Side-chain swaps in a nanobody against S-adenosylmethionine decarboxylase proenzyme

The starting design is a nanobody of 115 residues that the calculation cannot place with confidence on its target, the S-adenosylmethionine decarboxylase proenzyme from Kyanoviridae. Every structure and binding effect described here is computed, not measured.

Target sequence: MGKHYLLDLYGCEFEVLDNLEFLLQLLVDSALLCGATILNKCYHKFEPQGVTIILLLAESHISIHTVPEKGEAYVDVYTCSIVDPEISCLKIIDEIKPSRHNLRLFDR

Starting nanobody: QVQLVESGGGLVQAGGSLRLSCAASGFTLSRYAVAWYRQAPGKEREWVAAILNSGDLTKYADSVKGRFTISRDNAKNTVYLQMNSLKPEDTAVYYCYVGDLDEYWGQGTQVTVSA

Structure prediction before any mutation:
Amino acid sequence: MGKHYLLDLYGCEFEVLDNLEFLLQLLVDSALLCGATILNKCYHKFEPQGVTIILLLAESHISIHTVPEKGEAYVDVYTCSIVDPEISCLKIIDEIKPSRHNLRLFDR
Amino acid sequence: QVQLVESGGGLVQAGGSLRLSCAASGFTLSRYAVAWYRQAPGKEREWVAAILNSGDLTKYADSVKGRFTISRDNAKNTVYLQMNSLKPEDTAVYYCYVGDLDEYWGQGTQVTVSA
Repeated sequence: MGKHYLLDLYGCEFEVLDNLEFLLQLLVDSALLCGATILNKCYHKFEPQGVTIILLLAESHISIHTVPEKGEAYVDVYTCSIVDPEISCLKIIDEIKPSRHNLRLFDR
Repeated sequence: QVQLVESGGGLVQAGGSLRLSCAASGFTLSRYAVAWYRQAPGKEREWVAAILNSGDLTKYADSVKGRFTISRDNAKNTVYLQMNSLKPEDTAVYYCYVGDLDEYWGQGTQVTVSA
């Protein structure tokens, strides 16, 4: 019924992965580009570091969990609509600038 | 203070064109992706189009592809929605949207397409 992209990011800058405002703006922009309607935003900035953001979308969700001390981030993009979430994943890669990534797609 | 103001709506016959503007004040619009939404009476708000902060990447709802074009003029701090080949089903209030920690919506501009 839907498509689920799992995007794993490696070799990211600590300061990028610990920046709630930047990451939230990135996810919002990615959702808008994907044609999503944002219903709610839930986020938390952890001590001593780390960010979790979940966007509730009318058609889906987008989430990110960061581990700045390891330079790693893990992104879920799930949609049950015809909107192509691959575009959102490419935007996230371009903005976070990981040294490498792994992108997996599952039909659900 | 931060504001988004839509303009350019009106009454137009089917097959006609309108150009909507979304002008921002109090912040630099080029730093954000901007989306257009529309809402017809009794329906939920519907995403129409979006443009990235660079202005190079755009995306459209299937119902408007090929007819609508979103563009940005950073010097005027404004985003446009060119609507061609309008149909009665395009009738709605059109809103522009920018989001970050805070959400900014314009007041909306009415577009009415008559047969």

Residues are numbered sequentially along each chain, without an antibody numbering scheme. Each candidate is made from the baseline, the best design so far, and its swaps carry forward only if it becomes the new baseline.

1. With no reliable contacts to go on, what should we expect from A50V+Y97D+D100E, in the binder's CDR2 and CDR3 loops? Result: Predicted binding is weaker. The placement remains uncertain, so contacts cannot explain the loss.

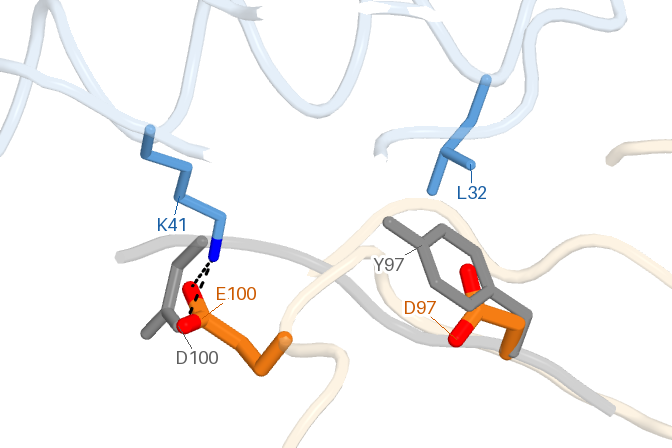
D100E and Y97D with target Leu32 and Lys41, the old binder laid onto the new pose; old side chains are gray, new ones orange and target residues blue. These views use one predicted model apiece and draw its polar contacts as dashes; the text follows the consensus of the predictions, so the two can differ.

2. What about N53Y alone, which trades a small CDR2 amide with no known partner for an aromatic ring? Result: The calculation disfavors it. Again there is no dependable pose to interpret.

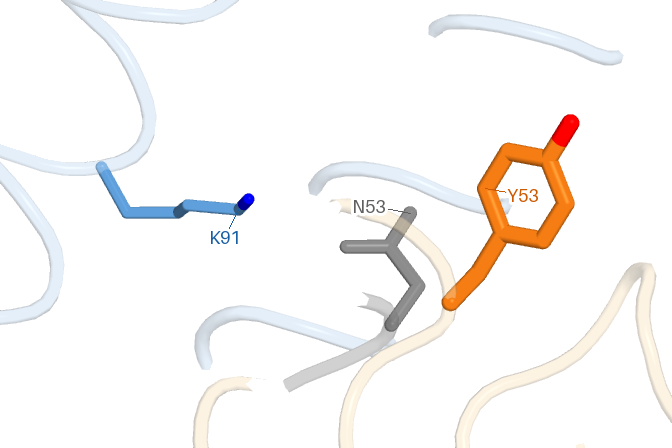
N53Y with target Lys91.

3. Binder Glu103, in CDR3, likewise has no assignable partner. What happens when E103D keeps its charge but shortens it by one carbon? Result: Predicted binding is far stronger, and this becomes the baseline. The nanobody now has a defined pose, with Asp103 forming a salt bridge to Lys41 on a target strand. The shorter, less flexible side chain may hold its carboxylate in a better position for that lysine.

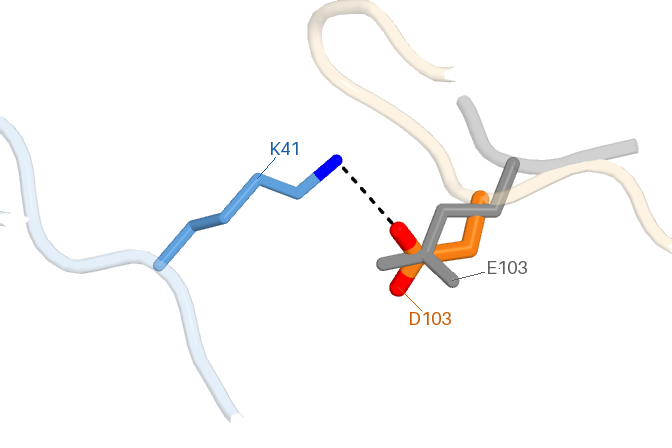
E103D with target Lys41.

4. In CDR1, Ala33 rests against target Asp29 and hydrogen-bonds to it through the binder's backbone. How does adding a hydroxyl with A33S fare? Result: The swap is computed to be very unfavorable. Ser33 still touches and hydrogen-bonds to Asp29, but binder Tyr97 loses its packing on target Ile38, which may reflect a shift in the wider interface.

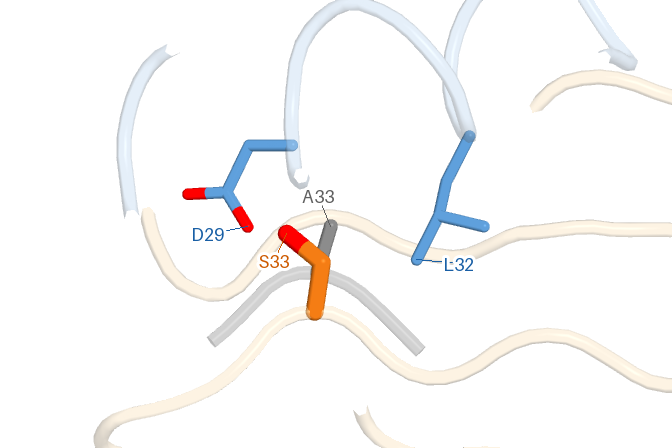
A33S with target Asp29 and Leu32.

5. Binder Arg31 grazes target Gln25 and Asp29, Asn53 grazes target Lys91, and Leu101 lies against target Leu20, Glu21, Leu24 and Tyr43. What does R31P+N53Y+L101F, one swap in each CDR, do? Result: The calculation favors it, and all three swaps enter the baseline. Pro31 only brushes Asp29, Tyr53 has no steady partner, and Phe101 keeps the leucine's neighbors. Binder Lys59 also gains packing on target Ile87. The ring plausibly fills its largely hydrophobic patch better, though this candidate cannot separate the swaps.

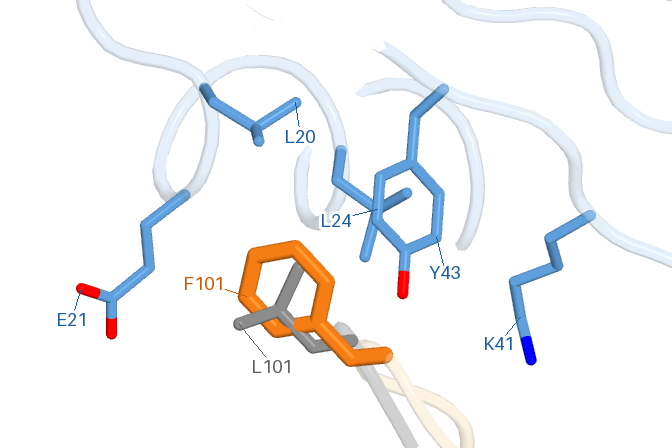
L101F with target Leu20, Glu21, Leu24, Lys41 and Tyr43.

6. Binder Ala33 still packs against target Asp29 and keeps its backbone hydrogen bond. What does A33S do on this baseline? Result: Predicted binding is essentially unchanged. Ser33 hydrogen-bonds to Asp29 but no longer packs against it. The cost of this swap evidently depends on the surrounding sequence, and in neither setting does the hydroxyl bring a gain.

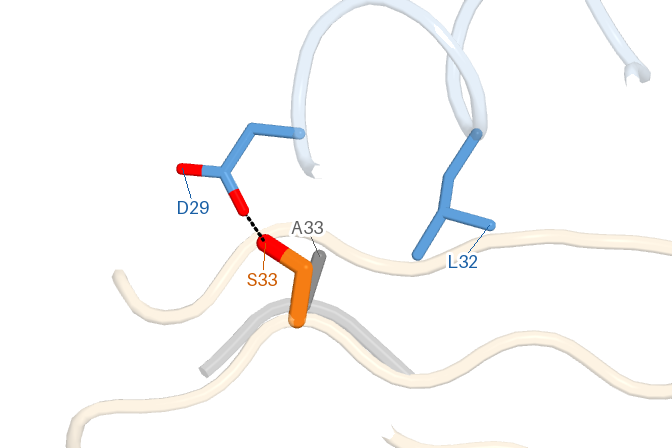
A33S with target Asp29 and Leu32.

7. Besides the hold of binder Ala33 on target Asp29, the backbone of CDR3 Gly99 hydrogen-bonds to target Gln25, and binder Asp102 skims target Lys41. How do the larger side chains of A33Q+G99Y+D102F fare? Result: Predicted binding is far weaker, and the pose becomes uncertain. Bulk at binder positions 33 and 99 may keep the backbone from approaching the target helix, but no swap is tested alone.

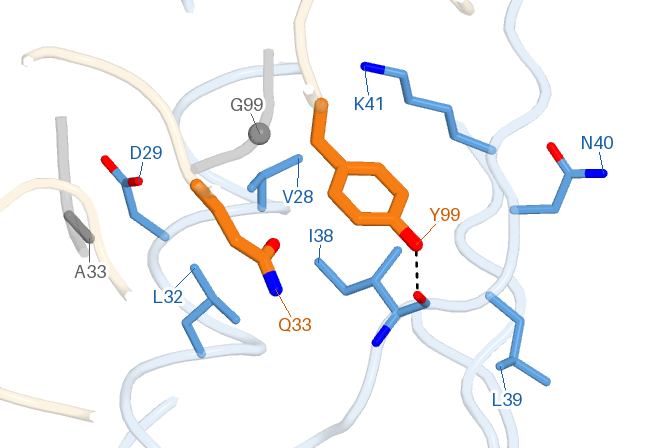
G99Y and A33Q with target residues including Val28, Asp29, Leu32 and Lys41.

8. Ala50 in CDR2 sits against target Leu32. What follows from making it polar with A50S? Result: The swap is disfavored by the calculation. Ser50 hydrogen-bonds to the backbone of Leu32, while binder Trp47 loses its own bond to that backbone. The serine seems to displace an existing interaction, leaving little to repay the cost of removing its hydroxyl from water.

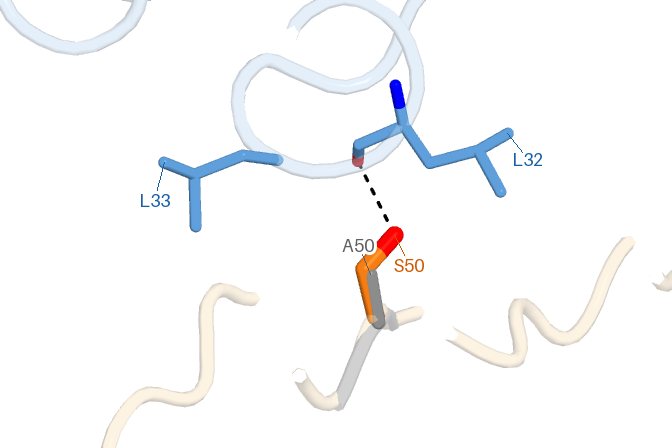
A50S with target Leu32 and Leu33.

9. Asp100 in CDR3 makes only glancing contact with target Leu24, Gln25, Val28 and Lys41. What if D100F puts a hydrophobic ring there? Result: Predicted binding is weaker. Phe100 settles against the polar Gln25 without packing on the nearby leucine or valine. Losing a negative charge near Lys41 may cost more than that contact returns.

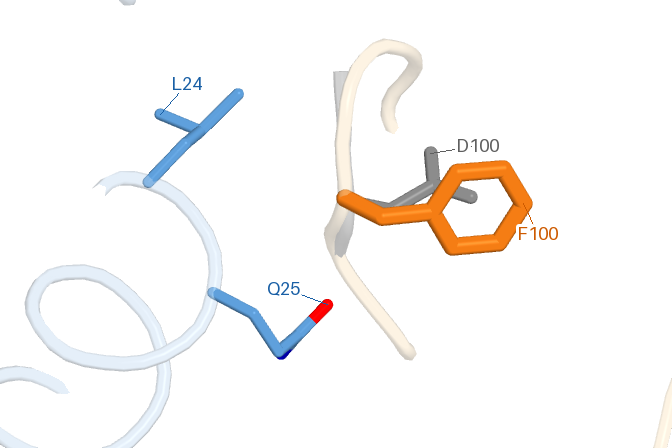
D100F with target Leu24 and Gln25.

10. In CDR2, Leu52 leans on target Leu33 and Lys91, and Leu57 also meets Leu33; binder Ala33 holds target Asp29. What comes of A33N+L52P+L57F? Result: The calculation strongly disfavors it and finds no reliable placement. Proline could distort CDR2, or the larger residues could crowd the helix; these effects cannot be told apart.

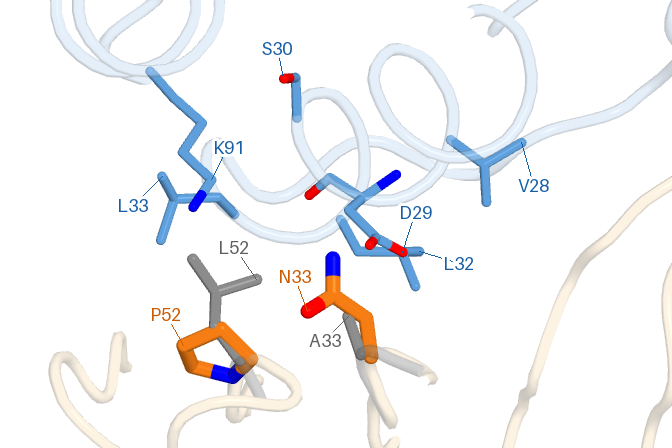
A33N and L52P, laid onto the earlier design's pose, with target residues including Asp29, Leu32, Leu33 and Lys91.

11. Lys59 in CDR2 lies along target Leu33 and Ile87. How does K59Y fare beside these hydrophobic residues? Result: It is computed to be unfavorable. Tyr59 keeps the same partners, but binder Leu57 loses its packing on Leu33. Perhaps the rigid ring competes for space that a flexible lysine can share.

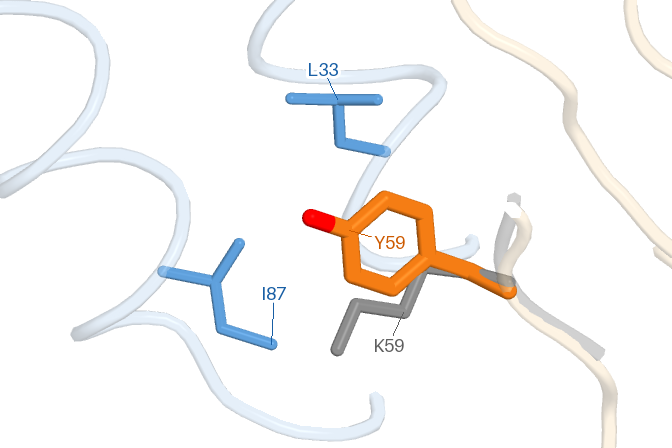
K59Y with target Leu33 and Ile87.

12. Phe101 in CDR3 covers target Leu20, Glu21, Leu24 and Tyr43. What happens when F101L restores the original leucine? Result: Predicted binding is much weaker. Leu101 retains Leu24 and Tyr43 but loses Leu20 and Glu21. This isolates position 101 and suggests that the broad ring spans the patch between helix and strand better than leucine does.

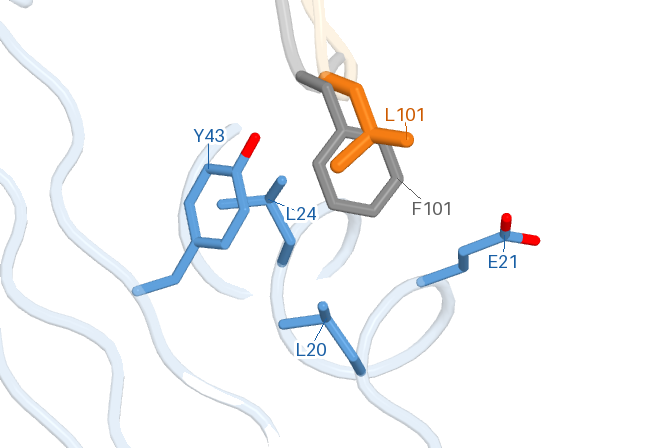
F101L with target Leu20, Glu21, Leu24 and Tyr43.

13. Pro31 in CDR1 just brushes target Asp29. What does the more flexible, polar residue of P31N change? Result: The calculation has no clear preference, and proline stays. Asn31 makes no lasting target contact, so this position probably contributes little directly.

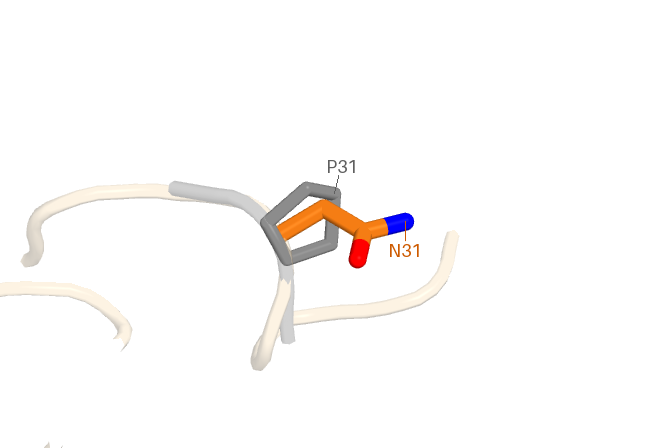
P31N, with no target residue close enough to be drawn.

14. Binder Leu52 packs against target Leu33 and Lys91. What should we expect from L52S, which makes it small and polar? Result: Predicted binding is stronger, and Ser52 joins the baseline. It keeps contact with Leu33 and gives up Lys91. Binder Ala50 now packs against Leu33, while binder Lys59 leaves it. A smaller residue may let CDR2 settle more comfortably around this target leucine.

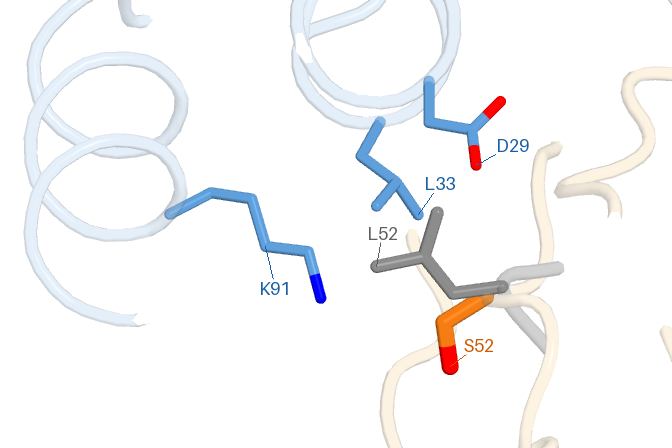
L52S with target Asp29, Leu33 and Lys91.

15. Next door in CDR2, Ile51 scarcely reaches target Leu33. What does the much larger ring of I51W do? Result: The swap is computed to be unfavorable. Trp51 makes the same marginal contact, so the interface contacts do not explain the loss.

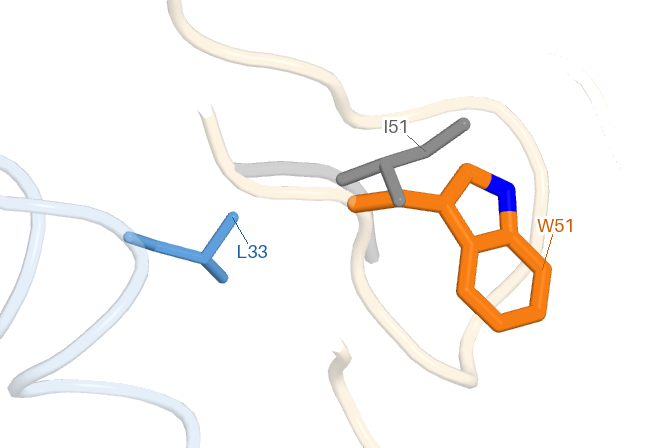
I51W with target Leu33.

16. Binder Leu57 rests on target Leu33, Tyr97 on target Leu32, and Asp103 pairs with target Lys41. How does L57I+Y97K+D103E fare? Result: Predicted binding is far weaker, with no trustworthy pose. Undoing the swap of candidate 3 is a likely contributor, and a charge beside Leu32 may add to it, though neither is isolated here.

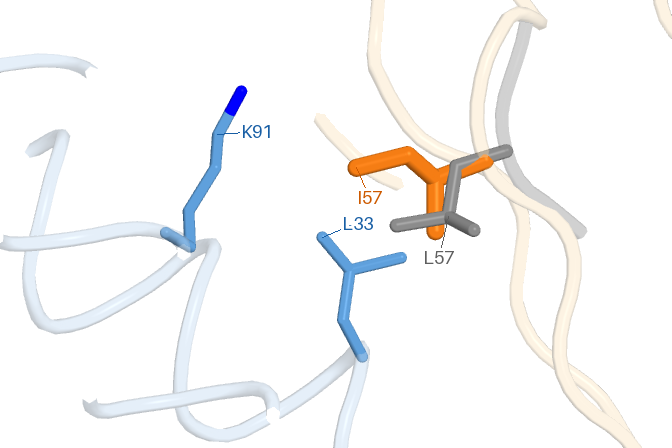
L57I with target Leu33 and Lys91.

17. What if binder Leu57, lying against target Leu33, is simply shortened by L57V? Result: Predicted binding is about the same, and the baseline keeps leucine. Val57 only skims Leu33, suggesting that close packing from this position is dispensable on this baseline.

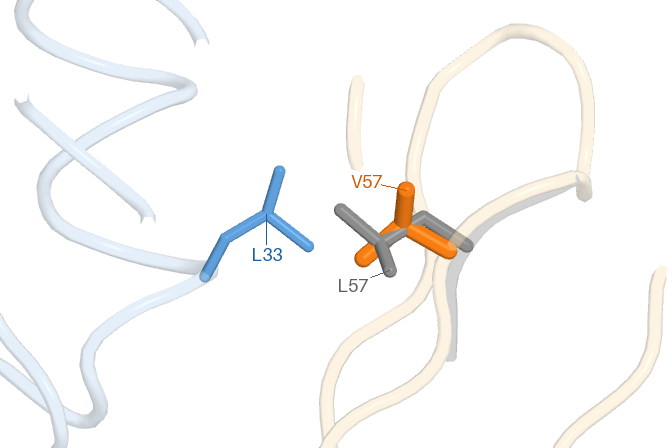
L57V with target Leu33.

18. With Ser52 now in the binder, Phe101 still meets target Leu20, Glu21, Leu24 and Tyr43. What does F101L do here? Result: The calculation disfavors it, though less heavily than in candidate 12. Leu101 again loses Leu20 but this time keeps Glu21, which may account for the milder penalty.

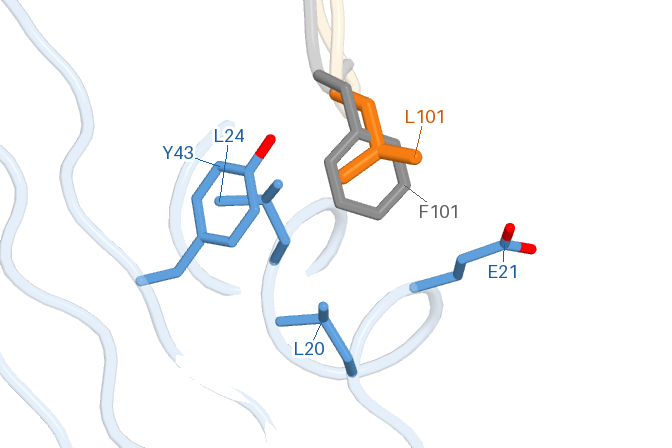
F101L with target Leu20, Glu21, Leu24 and Tyr43.

19. Binder Ala50 touches target Leu33, Asp100 now makes a backbone hydrogen bond to target Lys41, and Phe101 occupies its patch around target Leu24. What comes of A50V+D100F+F101L? Result: The combination is computed to be highly unfavorable, and the placement becomes uncertain. D100F and F101L are each disfavored alone, so their costs may accumulate; the share of A50V is unknown.

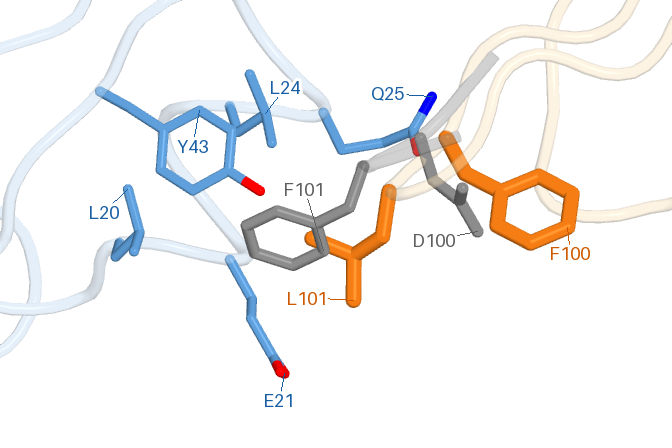
F101L and D100F with target Leu20, Glu21, Leu24, Gln25 and Tyr43.

The best design overall is candidate 14, which carries R31P+L52S+N53Y+L101F+E103D. Its predicted binding is far stronger than that of the start, and its interface is modelled with confidence.

Final nanobody: QVQLVESGGGLVQAGGSLRLSCAASGFTLSPYAVAWYRQAPGKEREWVAAISYSGDLTKYADSVKGRFTISRDNAKNTVYLQMNSLKPEDTAVYYCYVGDFDDYWGQGTQVTVSA

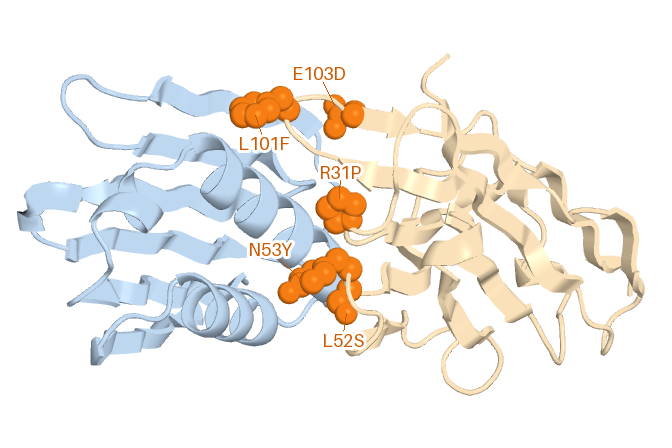
The whole final complex, with the target pale blue, the binder pale orange and side chains that differ from the start as orange spheres.

What, then, does this target want from a binder? The predictions most clearly favor two CDR3 residues: a short acid, Asp103, paired with target Lys41, and an aromatic ring, Phe101, across target Leu20, Glu21, Leu24 and Tyr43. Even their chemical relatives, glutamate and leucine, fare worse. Nearby, binder Gly99 and Asp100 make backbone hydrogen bonds to target Gln25 and Lys41 respectively.

Along the target helix, the predictions favor small binder side chains: Ala33 against target Asp29, and Ala50 and Ser52 against target Leu33. Around them, binder Tyr32 meets target Gln25, Ala35 and Tyr97 cover target Leu32, and Lys59 rests on target Ile87. Framework Tyr37 and Trp47 hydrogen-bond to the target backbone at Ala36 and Leu32, though no swap tests them. Binder position 31 tolerates asparagine and 57 tolerates valine, while Tyr53 is carried along with no evidence of a benefit of its own.

The predictions argue against serine at binder position 50, show no gain from it at 33, and disfavor the aromatic swaps tried at 51, 59 and 100. On this surface, a new hydrogen bond or a larger side chain has to be weighed against the neighboring contacts it may displace.